The target was the Myb-like domain-containing protein from Aphanomyces invadans.

Target sequence: MSEQDEAIRRKKTAFRFSVSADIDLLKEVVMIAPFEAAYGQTGAGWEGICEHMRVSHGDTLTTASCRKRFDDLYSAFKKATLKALRASGTEEEYQERDQLLQGISDMVL

Starting minibinder: GDEEVDEIIEELREALRKLEELREELREAANSDEERAEEIRREMREFYENHPIFREGEEMVKEKGVDPEKVREIKRLLFKIRVYVNS

This is the structural model for those sequences.
Amino acid sequence: MSEQDEAIRRKKTAFRFSVSADIDLLKEVVMIAPFEAAYGQTGAGWEGICEHMRVSHGDTLTTASCRKRFDDLYSAFKKATLKALRASGTEEEYQERDQLLQGISDMVL
Amino acid sequence: GDEEVDEIIEELREALRKLEELREELREAANSDEERAEEIRREMREFYENHPIFREGEEMVKEKGVDPEKVREIKRLLFKIRVYVNS
Repeated sequence: MSEQDEAIRRKKTAFRFSVSADIDLLKEVVMIAPFEAAYGQTGAGWEGICEHMRVSHGDTLTTASCRKRFDDLYSAFKKATLKALRASGTEEEYQERDQLLQGISDMVL
Repeated sequence: GDEEVDEIIEELREALRKLEELREELREAANSDEERAEEIRREMREFYENHPIFREGEEMVKEKGVDPEKVREIKRLLFKIRVYVNS
């Protein structure tokens, strides 16, 4: 296996979200509110969210991964299957994550 | 009646804008000046605890006969405010 193949494989390794990182992501979504952006400006909102997330969680995070994680969390919330999303976290963190998703759902309608 | 609800919404929006400004200052301070960051966090908490508009907003949500869309806006503003204060 060449050094280049190994480096490419390492670059494809996605950041793994803990419940704490999910909470940080959801707080940024509430604050930046990309779903309230003018048409064509949703992408800039997500770029800002990811930039803020990188401060605490490292530079392997991508805008696409933040956006996908939010979509997965919100979909799982609507299906009442949040616990099926495997993540390291405490019971208090799971409760906070659920509360944030409920609040976001109420904002979006 | 409706004038009171509109004034509460307007004041909540002003309060949210102040918290948005403080959070931006907090973001800058958190990387380089922990003492300043803690002062900003304290300022945000004291603002939330002492400003009567937040309690007035919560009371208005409980009022009968208030336009449901305005109640929803108050709830939205209070939710965002709490996220800012606790972030």

Every structure and effect described here was computed, and none was measured.

The first step, S87->Q, was predicted to keep binding steady. Serine at the binder's C-terminus lay against target M31, and the longer glutamine did the same. Elsewhere, binder R27 lost its hydrogen bond to target H52 at no evident cost. The starting design remained the template, meaning the best design so far and the one on which the next mutations were made.

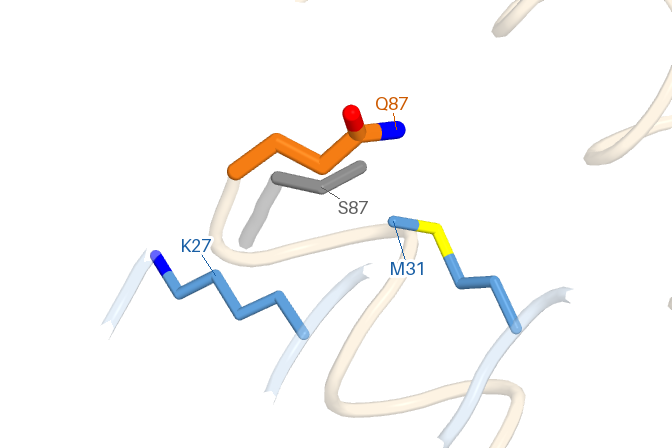
S87->Q is shown near target K27 and M31, with the old side chain in gray, the new one in orange and target residues in blue. These views use one predicted model apiece and draw its polar contacts as dashes; some don't hold up in repeat predictions, and the text doesn't count them.

V83->F with S87->A was predicted to reduce affinity sharply relative to the template. V83, on the binder's fourth helix, had fitted against target K27 and V30, while S87 had touched target M31. The mutant could not be placed on the target with confidence, so its contacts could not be read. An aromatic ring may have been too bulky for the valine's site, although the alanine could also have contributed. Both were discarded.

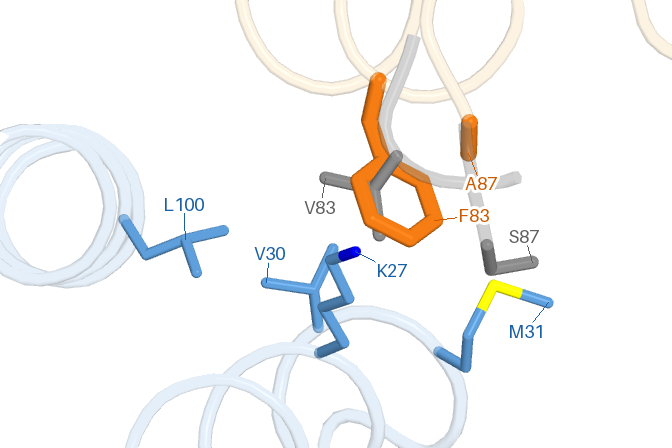
V83->F and S87->A are shown with target K27, V30, M31 and L100.

When R23->Y and K80->R went into the binder, predicted affinity fell. On the first helix, tyrosine replaced a salt bridge to target E28 with a hydrogen bond and close packing, while staying against target M31. On the fourth, arginine kept the lysine's contacts with target V30 and M107 but traded a salt bridge to target E36 for hydrogen bonds to the backbone of V30 and M31. Binder R27 also lost its hydrogen bond to target H52. Giving up charge pairs may have hurt, and the template stayed unchanged.

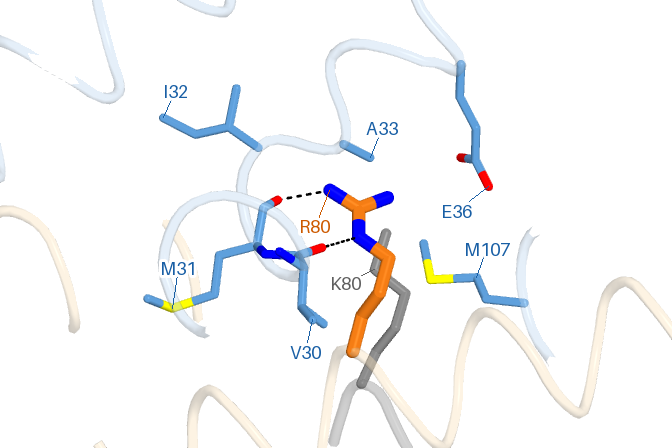
K80->R is shown with target V30, M31, I32, A33, E36 and M107.

According to the structural model, R27->M with R72->K increased binding. R27, on the binder's first helix, had formed a salt bridge with target E28 and both hydrogen-bonded to and rested against target H52. Methionine kept only the packing against H52. On the fourth helix, R72 had hydrogen-bonded to the backbone of target M107 and leaned on target L109, whereas lysine bonded to the L109 backbone. A flexible, nonpolar side chain may have suited the histidine ring without arginine's cost of shedding water, but this step could not divide the credit. The double mutant became the template.

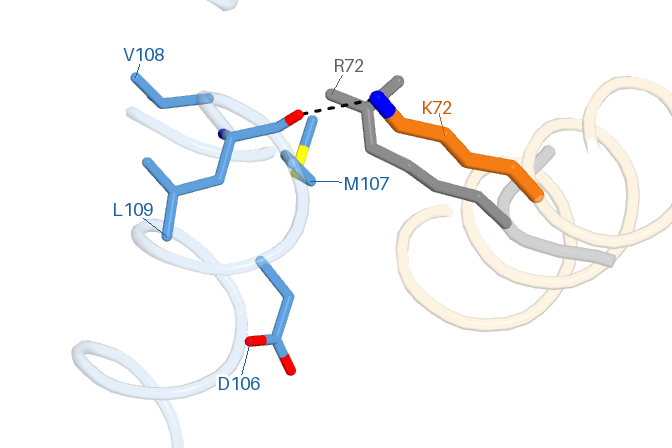
R72->K is shown with target D106, M107, V108 and L109.

Next, M27->Y with N86->D lowered predicted binding. Tyrosine kept the methionine's contact with target H52 and also reached target V55. Near the end of the fourth helix, however, the hydrogen bond from the backbone of N86 to target K27 disappeared, leaving aspartate only grazing that lysine. Since both residues have the same backbone, the loss suggested a local shift in position. Either mutation could have been responsible, and neither was kept.

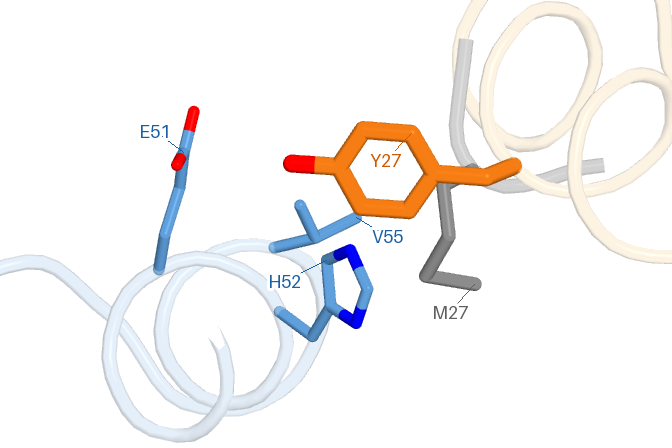
M27->Y is shown with target E51, H52 and V55.

Compared with the template, E24->D with F79->N was predicted to reduce affinity. Neither acidic residue at binder position 24 made lasting contact with the target. F79, by contrast, had nestled among target V30, L100, G103 and M107, a nonpolar patch where glycine's lack of a side chain leaves room for a ring. The small, polar asparagine only skimmed V30, G103 and M107, and binder Y84 lost its hydrogen bond to the backbone of target M31. Poor filling of the patch was the likelier cause, and the pair was dropped.

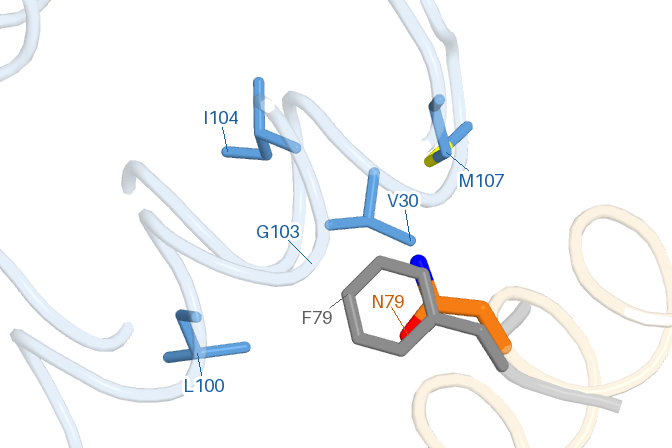
F79->N is shown with target V30, L100, G103, I104 and M107.

With K80->R alone in the binder, predicted affinity held. As before, arginine stayed against target V30 and M107 and exchanged the salt bridge to target E36 for hydrogen bonds to the backbone of V30 and M31. The exchange seemed roughly even. This cast some suspicion on R23->Y for the earlier loss, although the template had changed in between. Lysine was retained.

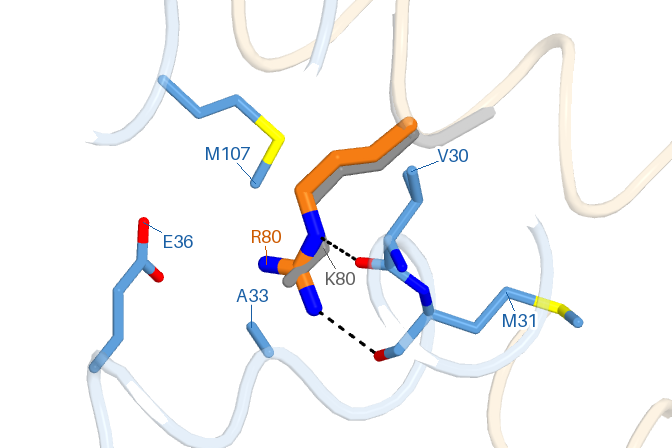
K80->R is shown with target V30, M31, A33, E36 and M107.

In the structural model, the reversal K72->R left binding essentially unaffected. Lysine had hydrogen-bonded to the backbone of target L109, and arginine bonded to that of both D106 and L109. Binder M27 also gained contact with target V55. Because either basic residue served at position 72, the earlier improvement probably came mainly from R27->M. The template kept K72.

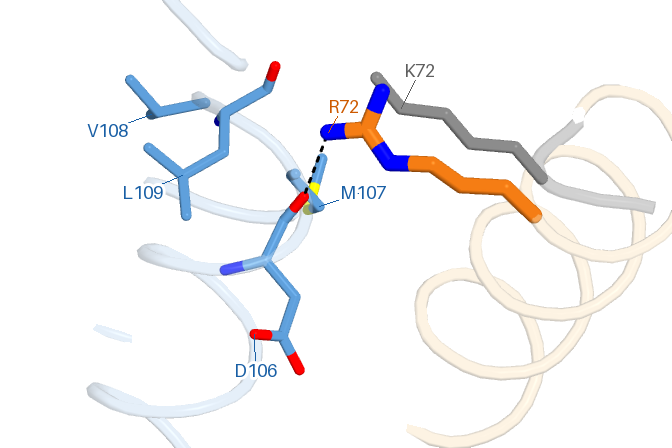
K72->R is shown with target D106, M107, V108 and L109.

R76->K kept predicted binding steady. At this fourth-helix position, both side chains formed a salt bridge with target E36 and lay against target M107, so a positive charge on a long stem appeared sufficient. Elsewhere, binder M27 reached target V55 and binder N31 hydrogen-bonded to the V55 backbone. These additions brought no clear benefit, and R76 stayed.

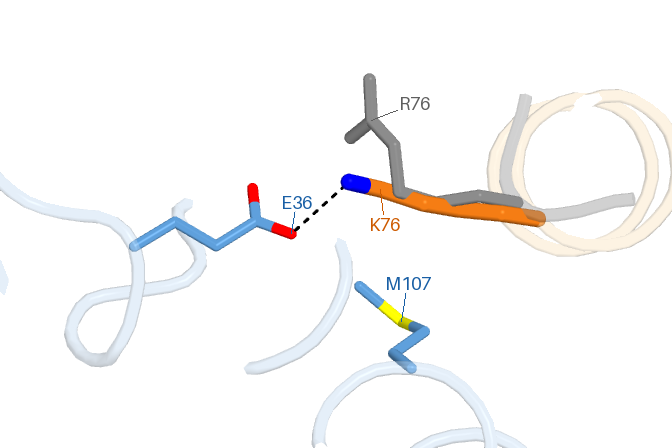
R76->K is shown with target E36 and M107.

R23->Q with F79->I was predicted to leave affinity far below the template's. Glutamine removed the charge that had paired with target E28, at a position that had also touched target M31. Isoleucine put a shorter, branched side chain where the ring had met target V30, L100, G103 and M107. The model gave no trustworthy arrangement for the complex. Weakening anchors on both binding helices at once was a plausible explanation, but their shares could not be separated. The mutant was set aside.

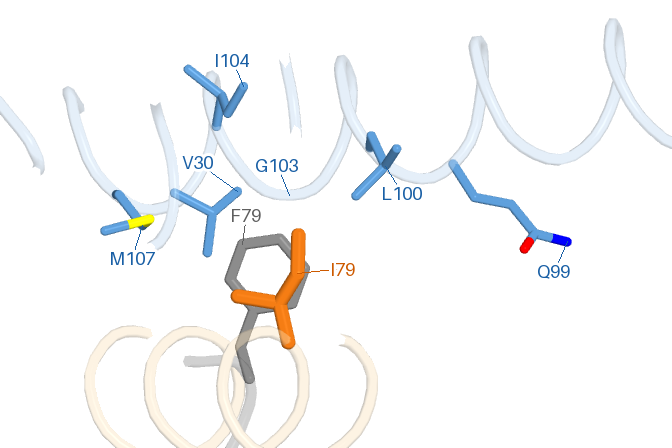
F79->I is shown with target V30, Q99, L100, G103, I104 and M107.

When N31->K was put into the binder, predicted affinity rose. This first-helix asparagine had only brushed target V55, and lysine made similarly faint contact with target V55 and E51. Binder M27 settled against V55 too, but that had happened before without a gain. The contacts therefore did not really explain the result, although a longer-range attraction between lysine and the acidic E51 was possible. The mutation was carried forward into a new template.

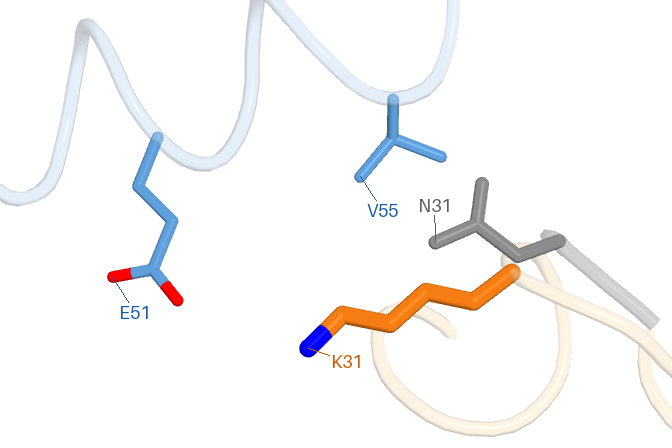
N31->K is shown with target E51 and V55.

According to the model, F79->M decreased binding. Methionine still lay against target V30, G103 and M107 but no longer reached target L100. As a single mutation, this tied the loss directly to position 79. Being nonpolar was apparently not enough, and the broad, rigid ring probably filled the patch better than a slender, flexible chain. F79 was retained.

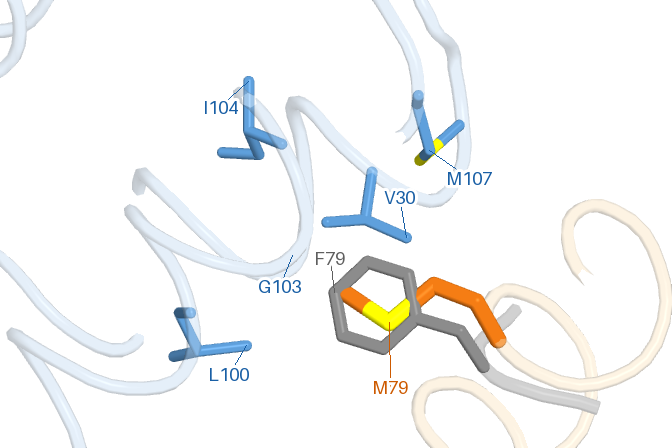
F79->M is shown with target V30, L100, G103, I104 and M107.

E24->D with F79->V greatly lowered predicted binding. Binder E24 had been just within reach of target H52, and the shorter aspartate made no persistent contact. Valine kept the phenylalanine's contacts with target G103 and M107 but lost both V30 and L100. Leaving so much of the patch uncovered probably explained most of the drop, although E24->D was not tested alone. Neither mutation was adopted.

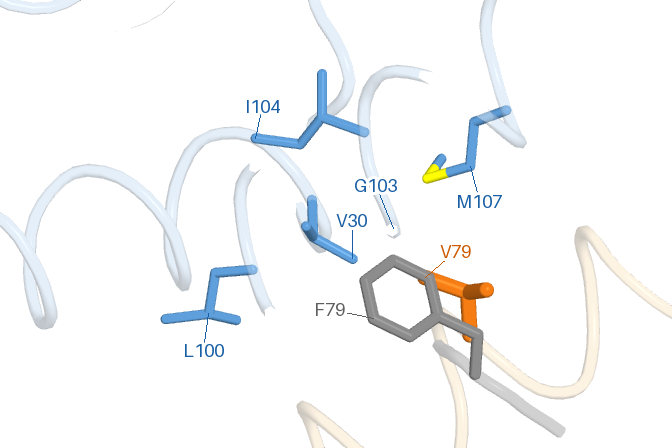
F79->V is shown with target V30, L100, G103, I104 and M107.

R23->Y with K80->R, repeated on the current template, was predicted to preserve affinity. Tyrosine again replaced the salt bridge to target E28 with a hydrogen bond and lay against target E28 and M31, now reaching H52 as well. Binder E24 gained a hydrogen bond to H52. Arginine kept the contacts with target V30 and M107 and again bonded to the backbone of V30 and M31, but this time K80 had no salt bridge to lose. These differences may explain why a pair that had once been harmful was now tolerated. The template did not change.

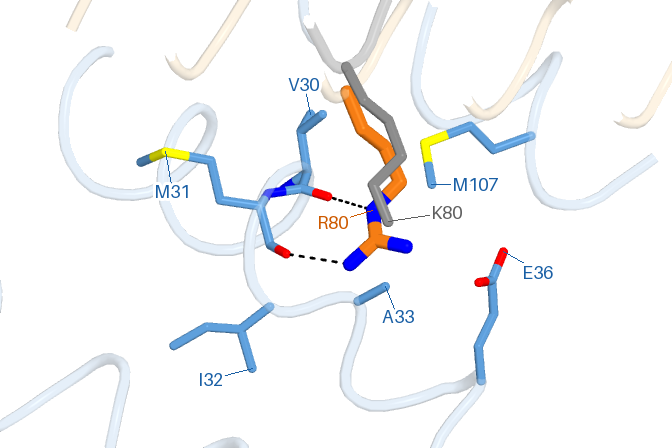
K80->R is shown with target V30, M31, I32, A33, E36 and M107.

When R76->K was tried on this template, predicted affinity again held. Lysine maintained the salt bridge to target E36 and added contact with target M107, while binder K80 slipped away from target V30. The charge pair, common to both residues, seemed to matter more than these small rearrangements. R76 remained in place.

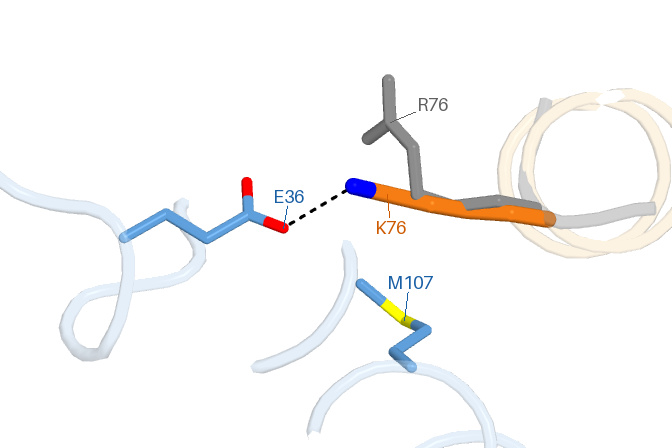
R76->K is shown with target E36 and M107.

In the model, K62->E with R82->K left binding about the same. Position 62 lay on the binder's third helix and position 82 on its fourth, and neither engaged the target consistently before or after mutation. That probably explained why even a charge reversal was tolerated. Neither change was kept.

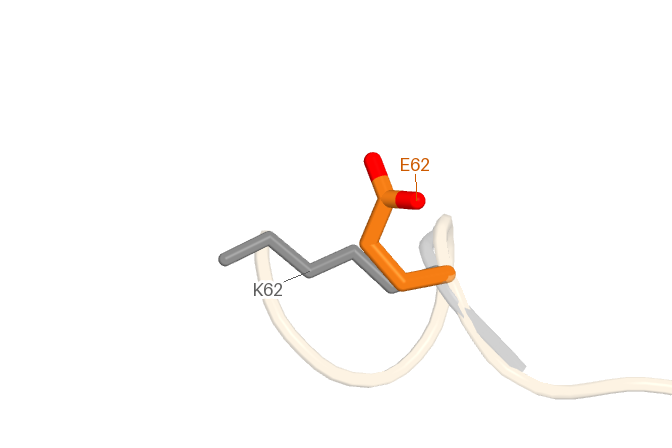
K62->E is shown with no target residue close enough to be drawn.

The best design overall carried R27->M, N31->K and R72->K. It had a confidently modelled interface and was predicted to bind far better than the starting design.

Final minibinder: GDEEVDEIIEELREALRKLEELREELMEAAKSDEERAEEIRREMREFYENHPIFREGEEMVKEKGVDPEKVKEIKRLLFKIRVYVNS

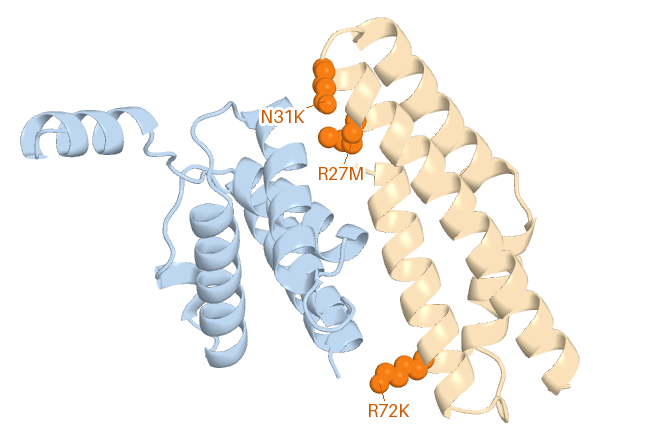
The whole final complex is shown with the target in pale blue, the binder in pale orange and the side chains that differ from the start as orange spheres.

Taken together, the predictions favored a fourth helix anchored by phenylalanine at binder position 79, covering target V30, L100, G103 and M107. Beside it, the best design kept a compact V83 against target K27, V30 and M31, with Y84 bonded to the M31 backbone and the backbone of N86 bonded to target K27. Long, basic side chains suited binder positions 72, 76 and 80, which met the target's C-terminal backbone, E36, and V30 with M107, respectively. Lysine and arginine were about equally acceptable at each.

On the binder's first helix, the predictions favored methionine at 27 against target H52 and V55, and lysine at 31 near target E51. Arginine at 23, paired with target E28, was the safer choice, since tyrosine was tolerated in only one setting. The clearest thing to avoid was a smaller or more polar replacement for F79. A bulky ring at binder position 83, glutamine at 23, tyrosine at 27 and aspartate at 86 also called for caution, though each was tested only alongside another mutation.